The target is a head decoration protein, possibly a single domain of it. The nanobody binder meets it at a site made of a short helix and neighboring loops, with several acidic side chains and a tyrosine. All structures and binding effects described here are computed, not measured.

Target sequence: MIYNSNAVGMTKEILKRKLGAEYLVPMTIASTEFAYTDVIAAGTPIAADGTVAEDTVVDEYTSVSNAVGILLNDVYSDNPNGSLIKAFAVVNTANCPKNDSVSVITDAVKAALPLVCFE

Starting nanobody: QVQLVESGGGLVQAGGSLRLSCTASGRTYSIRDMAWFRQAPGKERDRVSAIRLFFGNTWYHDSVKGRFTISRDNAKNTVYLQMNSLKPEDTAVYYCAALLRGATTLDESSYYWGQGTQVTVSS

Predicted structure:
Amino acid sequence: MIYNSNAVGMTKEILKRKLGAEYLVPMTIASTEFAYTDVIAAGTPIAADGTVAEDTVVDEYTSVSNAVGILLNDVYSDNPNGSLIKAFAVVNTANCPKNDSVSVITDAVKAALPLVCFE
Amino acid sequence: QVQLVESGGGLVQAGGSLRLSCTASGRTYSIRDMAWFRQAPGKERDRVSAIRLFFGNTWYHDSVKGRFTISRDNAKNTVYLQMNSLKPEDTAVYYCAALLRGATTLDESSYYWGQGTQVTVSS
């Protein structure tokens, strides 16, 4: 899942192109996110309160994400400070985490981050 | 406002198995995690297992790893705790607990609690 099955995170480059003008903001990951793991992987969508974003089903065919950015680098429980990609960036979707072989970058996440290009 | 109802407790011989169930009602869409805690007489209440409902990630206390399995049925708003190879030291009141989205800590005050179900493992 977006939580690695072991305590050691696997950092992948999630910026497909380094444009130089990416909008990055600091974000402290909520301590409750480390209940199952010591690392939150780069490429994970993050909500405004520092929690891992989740899709909410609105109806049978529609989900909405609370994501406000994409985590740039792995973040560890002993230093939970990271950077979020919020805009003007090209994110390599293939390098983002997967839940049972399904990317965490859902259509709902893409809709929540319209200024981020997912390739 | 979440209500939790446990079932499945009882008396079992050592080496046996039980399956606990917990069904959530009310504002179930706001639940982030479901967990099982247990409290033996004279002991503090300890978290036994937990599941992040959206992602399916699980956690187990070291004392139960390999013997207990938490699972979910989101359509029924129900989580299960399959308890195998039970030992007398597993004897406790087992509590279902729900952690809502937005919780800032994992201490007992952050959870909504069921009434508990007794599990007794005889030798």

Numbering is sequential along each chain and follows no antibody scheme. All changes are to the binder, each variant being made from the incumbent, the best design so far.

## Variant 1

F54Y and F55N alter two CDR2 phenylalanines: Phe54 lies against target Glu54 and Asp55, and Phe55 against target Val52 and Glu54. Predicted binding is greatly reduced. No reliable pose emerges, and neither change can be blamed alone.

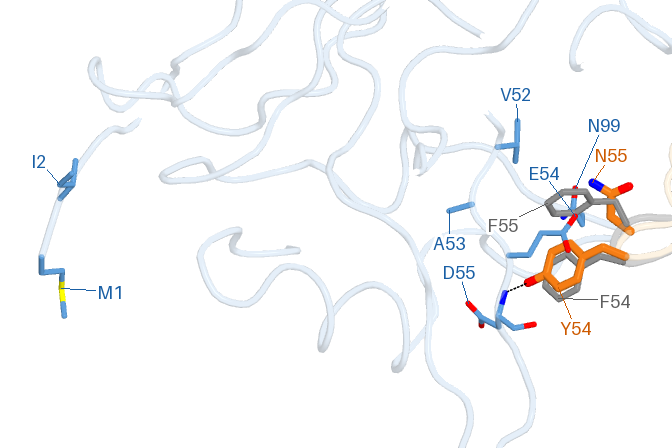
F54Y and F55N (old side chains gray, new orange) beside target Val52, Glu54 and Asp55 (blue). In every panel, a dashed line is a polar contact in that particular model; some don't hold up in repeat predictions, and the text doesn't count them.

## Variant 2

F54Y, beside target Glu54 and Asp55, is now paired with N57Y, whose asparagine touches target Tyr36. The pair comes out ahead in the prediction and is kept. Binder Tyr54 retains the packing and adds a hydrogen bond to the target Asp55 backbone, while Tyr57 reaches target Met1, Tyr3 and Asn99. Either the added hydroxyl or the wider aromatic contact could be responsible.

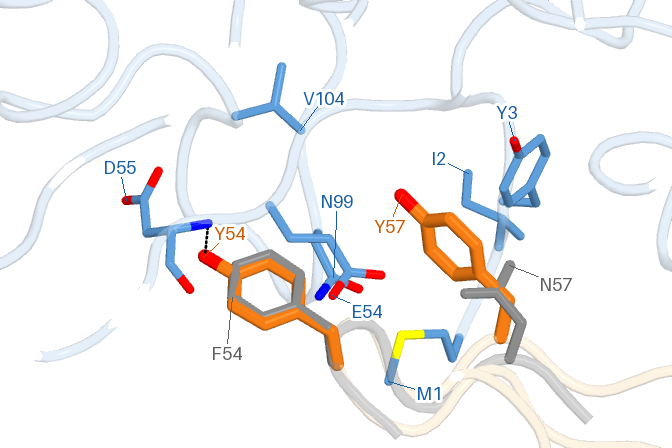
N57Y and F54Y with target Met1, Tyr3, Glu54, Asp55 and Asn99.

## Variant 3

G56Y replaces a CDR2 glycine with no persistent contact, and R101K a CDR3 arginine salt-bridged to target Glu54. Together they are predicted to destabilize the complex severely. The binder cannot be placed with confidence; tyrosine may crowd the loop, or lysine may substitute poorly for arginine's broad guanidinium group.

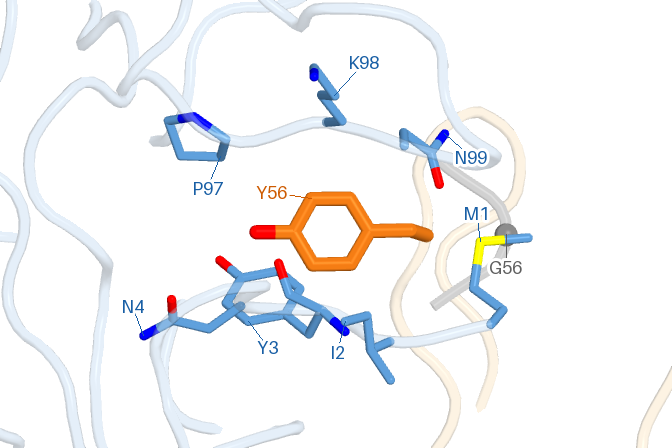
G56Y laid onto the incumbent's pose, near target Met1, Tyr3 and Asn99.

## Variant 4

T104E and Y111F both fall in CDR3, where Thr104 has a backbone hydrogen bond to target Ser31 and Tyr111 has no regular partner. Predicted binding is improved, and both changes carry forward. Binder Glu104 keeps that bond, Phe111 gains no contact, and Tyr57 leaves target Tyr3 and Asn99, so the contacts do not explain the gain.

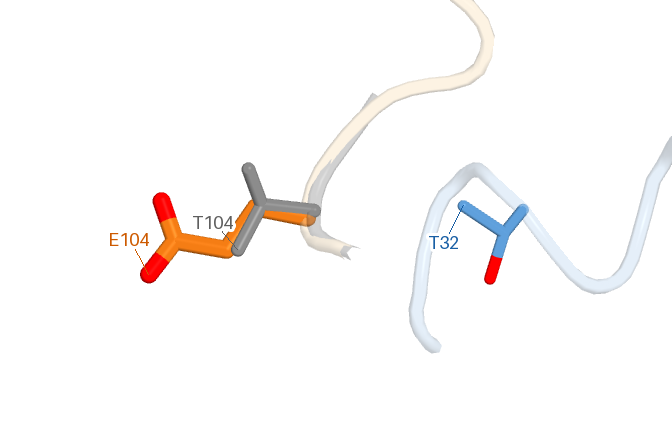
T104E beside target Thr32.

## Variant 5

Y54R and Y57K put positive charges in CDR2, replacing the rings that rest on target Glu54 and Asp55 and on target Tyr36, respectively. This variant is inferior by the score. In a shifted pose, Arg54 touches target Glu54 and hydrogen-bonds to target Thr56, while Lys57 meets target Asn99. Neither forms a salt bridge, so the charges probably fail to repay the lost aromatic packing.

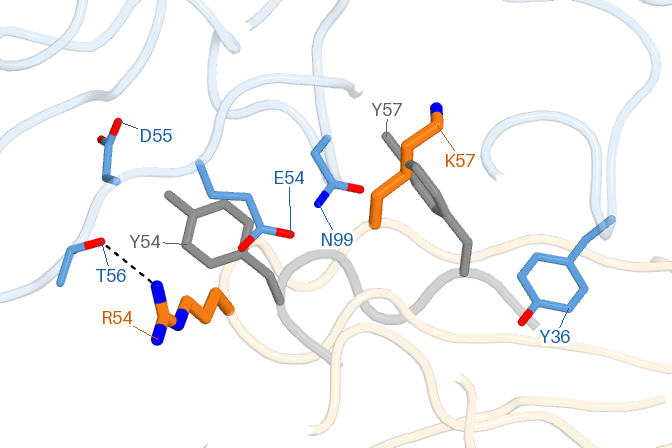
Y54R and Y57K with target Tyr36, Glu54, Thr56 and Asn99.

## Variant 6

R32Y in CDR1 and R52K in CDR2 replace two arginines that pair with target Glu33. The first also hydrogen-bonds to target Thr32, and the second engages target Tyr36, Val52 and Glu54. The changes are predicted to impair binding heavily. No dependable pose remains, plausibly because this charged network is disrupted.

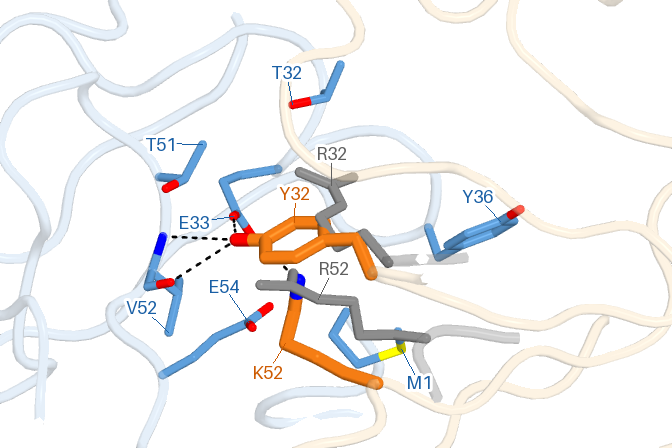
R32Y and R52K near target Thr32, Glu33, Tyr36 and Glu54.

## Variant 7

I51Y alters a CDR2 residue whose backbone bonds to target Tyr36, and L106I a CDR3 leucine resting on target Thr32 and Ala35. The variant falls far behind in the prediction. The binder shifts: Tyr51 has no lasting contact, Ile106 keeps only target Ala35, and binder Asp33 and Arg52 lose hydrogen bonds to target Tyr36. Poorer seating of that tyrosine may contribute.

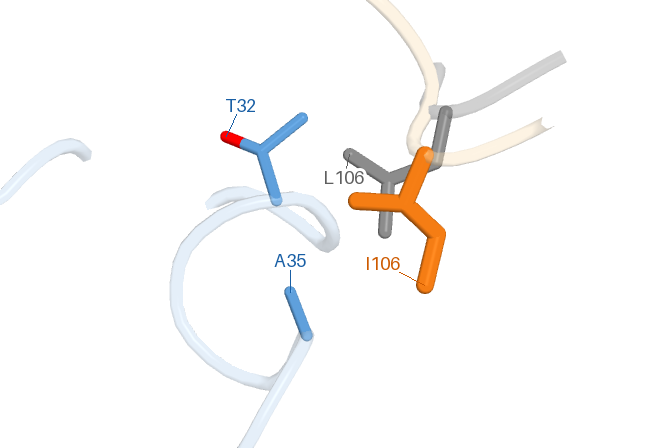
L106I with target Thr32 and Ala35.

## Variant 8

Y54L, R101L and E104L accompany the reversion F111Y. Binder Tyr54 and Arg101 both engage target Glu54, the Glu104 backbone bonds to target Ser31, and Phe111 has no consistent contact. Predicted binding is sharply reduced. No pose is trustworthy, but leucine cannot supply the salt bridge of binder Arg101, which is one possible cause.

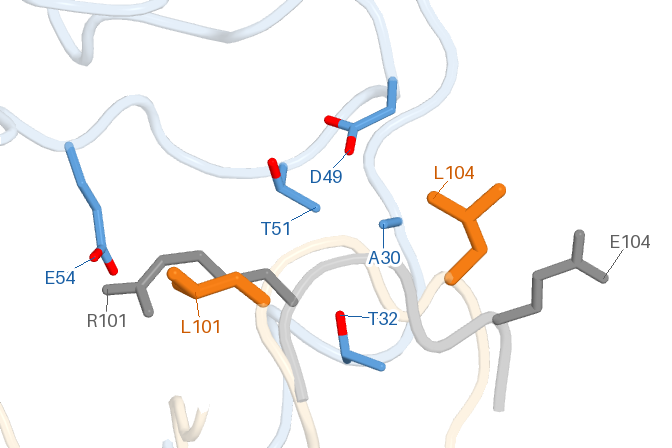
E104L and R101L near target Ala30, Thr32, Asp49 and Glu54.

## Variant 9

R32T shortens the side chain bonded to target Thr32 and Glu33, while F55L replaces the ring against target Val52 and Glu54. The result is far inferior by the score. Its pose is unresolved; threonine, short and neutral, presumably cannot replace the ion pair.

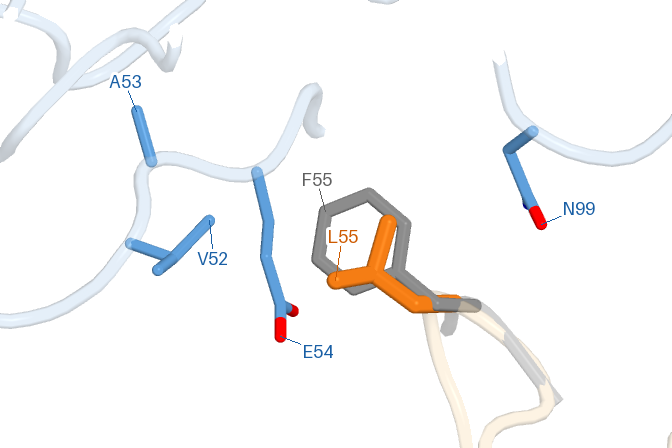
F55L laid onto the incumbent's pose, with target Val52, Glu54 and Asn99.

## Variant 10

Y54M removes the ring lying on target Glu54 and Asp55, and R101K exchanges the arginine paired with that glutamate. The combination is predicted to destabilize the complex strongly. The pose moves, leaving Met54 on target Val52 and Lys101 touching target Glu54 without a salt bridge. Positive charge alone may be insufficient at binder position 101, although the two effects are not separated.

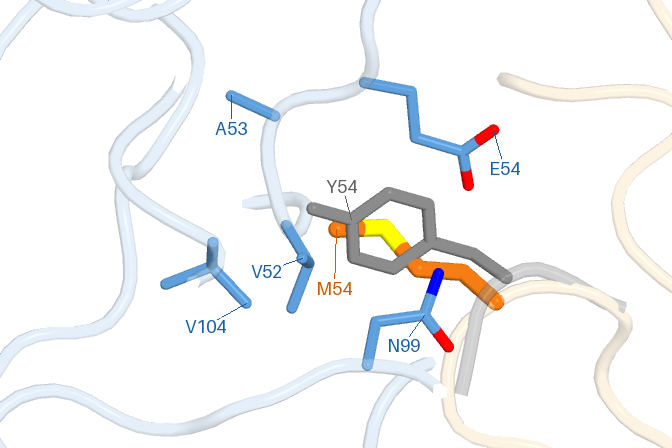
Y54M, with the old binder laid onto the new pose, near target Val52, Glu54 and Asn99.

## Variant 11

R32K and Y54G alter the partners of target Thr32 and Glu33 and of target Glu54 and Asp55; T58R (CDR2) and T105V (CDR3) replace threonines that graze target Tyr36 and Thr32, respectively. Predicted binding is reduced. In the altered pose, Arg58 forms a salt bridge with target Asp100, but Lys32 keeps only its salt bridge, Gly54 loses contact and Val105 remains marginal. The losses seem to outweigh the new ion pair.

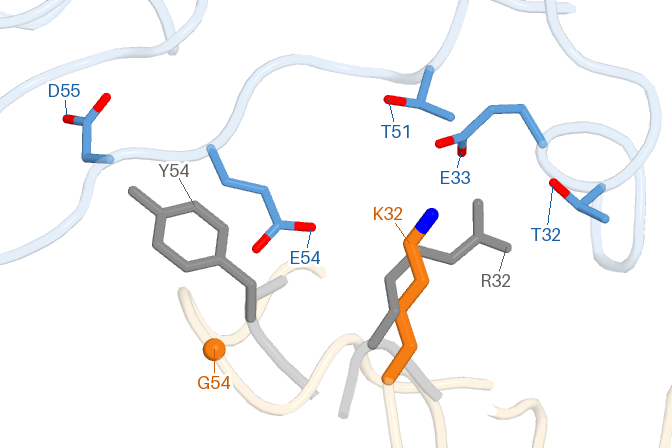
R32K and Y54G with target Thr32, Glu33, Glu54 and Asp55.

## Variant 12

F55N removes the ring on target Val52 and Glu54, and L99M alters a CDR3 leucine lacking regular contact. The pair is predicted to stabilize the complex and enters the incumbent. Asn55 keeps a backbone bond to target Asn99, and Met99 reaches target Thr32. The binder resettles, its framework Arg47 bonding to the backbone of target Phe34 and Ala35, which may underlie the gain. F55N also appears in variant 1, so its effect may depend on its neighbors.

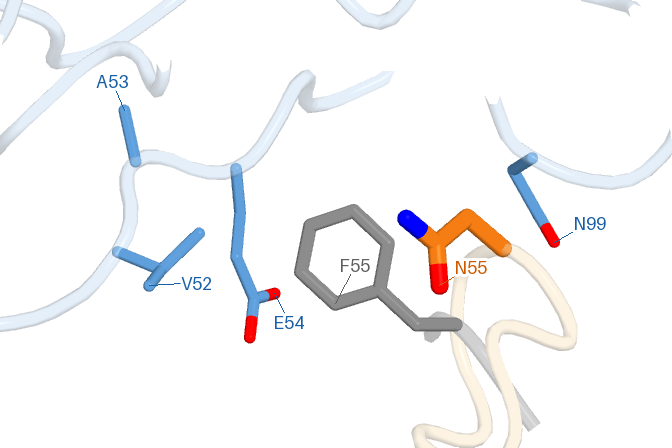
F55N beside target Val52, Glu54 and Asn99.

## Variant 13

R32L replaces the arginine bonded to target Thr32 and Glu33, and A50Y enlarges a CDR2 alanine touching target Tyr36. The prediction puts this variant far behind. It has no credible pose; the lost charge or crowding of target Tyr36 could be the cause.

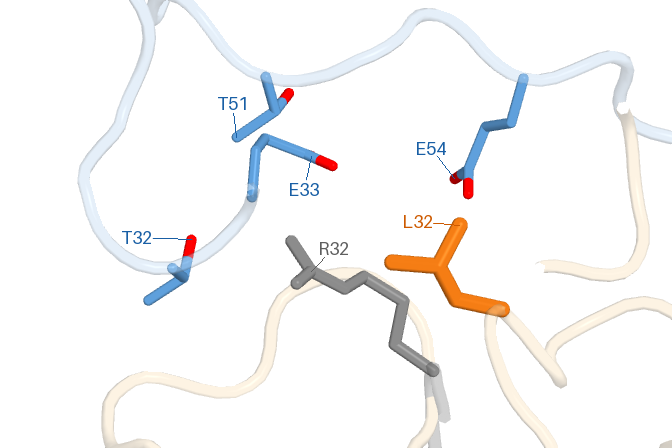
R32L near target Thr32, Glu33 and Glu54.

## Variant 14

T105S trims a threonine that brushes target Ser31 and Thr32, and F111D replaces a ring that now lies against target Tyr36. These changes are predicted to impair binding severely. The pose is indeterminate, but a carboxylate likely suits this aromatic contact, within an acidic site, poorly.

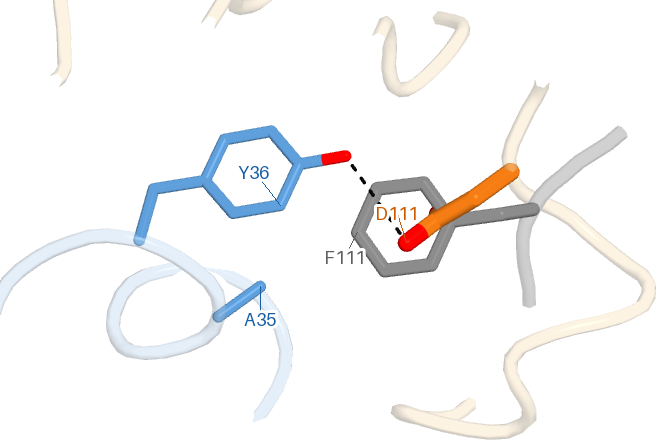
F111D with target Ala35 and Tyr36.

## Variant 15

Y29S in CDR1 and L53I and T58K in CDR2 alter residues without persistent contacts, while E104V replaces a glutamate skimming target Ser31 and Thr32. The variant is superior by the score, and all four changes are kept. Lys58 pairs with target Asp100; Val104 settles against target Ala30 and Asp49 and makes backbone-to-backbone hydrogen bonds with target Ser31 and Thr32. Binder Ser29 and Ile53 remain unengaged, so the other two are likelier contributors, though neither is isolated.

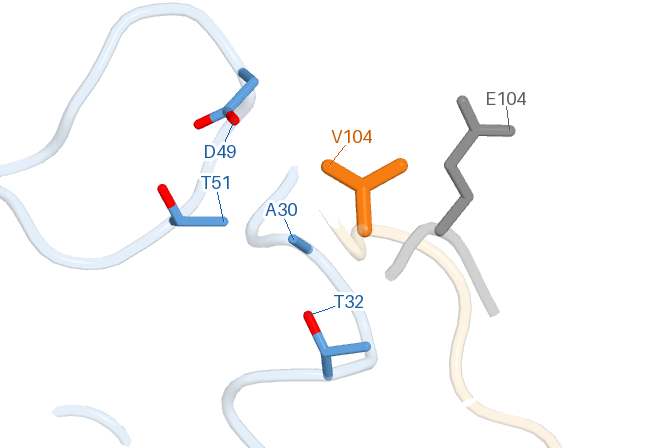
E104V with target Ala30, Thr32, Asp49 and Thr51.

## Variant 16

N55L alters a residue whose backbone bonds to target Asn99, and R101E reverses the charge paired with target Glu54. The variant comes out behind in the prediction. Leu55 keeps the bond and touches target Glu54, but Glu101 disengages, probably through repulsion, and binder Arg47 loses its salt bridge to target Asp38.

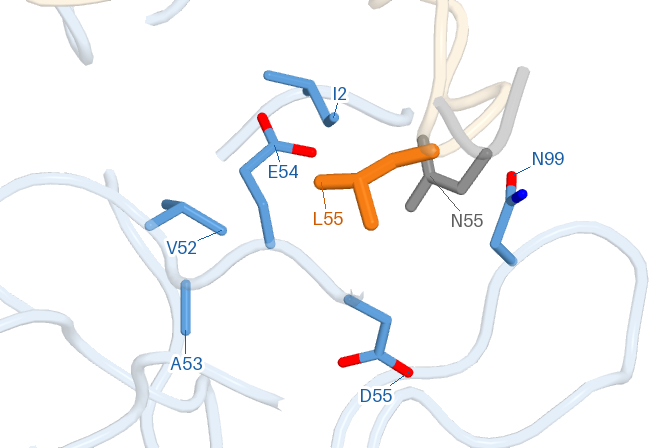
N55L near target Val52, Glu54 and Asn99.

## The resulting design

Variant 15 is the best overall, with a confidently modelled interface and predicted binding greatly improved over the start. It carries Y29S, L53I, F54Y, F55N, N57Y, T58K, L99M, T104V and Y111F.

Final nanobody: QVQLVESGGGLVQAGGSLRLSCTASGRTSSIRDMAWFRQAPGKERDRVSAIRIYNGYKWYHDSVKGRFTISRDNAKNTVYLQMNSLKPEDTAVYYCAAMLRGAVTLDESSFYWGQGTQVTVSS

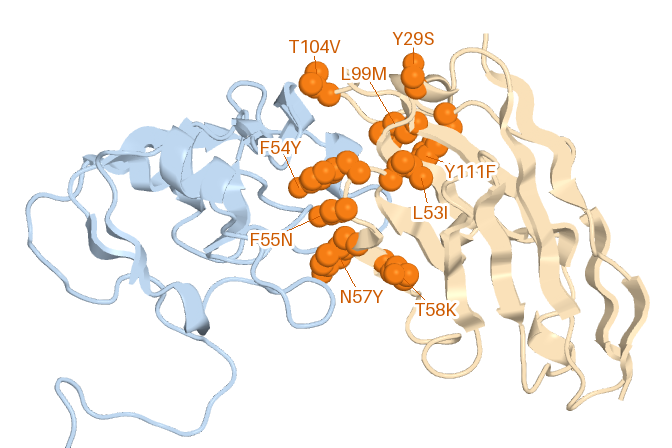
The final complex, with the target pale blue, the binder pale orange and side chains that differ from the start as orange spheres.

## What the predictions favor

The predictions favor a binder that surrounds target Tyr36 with aromatic rings (Phe37, Trp59, Phe111), small side chains (Ala35, Ala50) and a hydrogen-bond partner (Asp33). Basic residues face the target's acids: binder Arg32 and Arg52 pair with target Glu33, Arg101 with target Glu54, Arg47 with target Asp38, and Lys58 with target Asp100. Tyrosines at binder positions 54 and 57 cover the neighboring surface, while the binder's hydrophobic Met99, Val104 and Leu106 fit around the short target helix.

The predictions disfavor replacing binder Arg32 or Arg101, even with lysine; adding bulk at binder positions 50, 51 or 56; removing the ring at 54; and placing an acid at 101 or 111. Because every variant combines changes, these preferences for single positions remain inferences.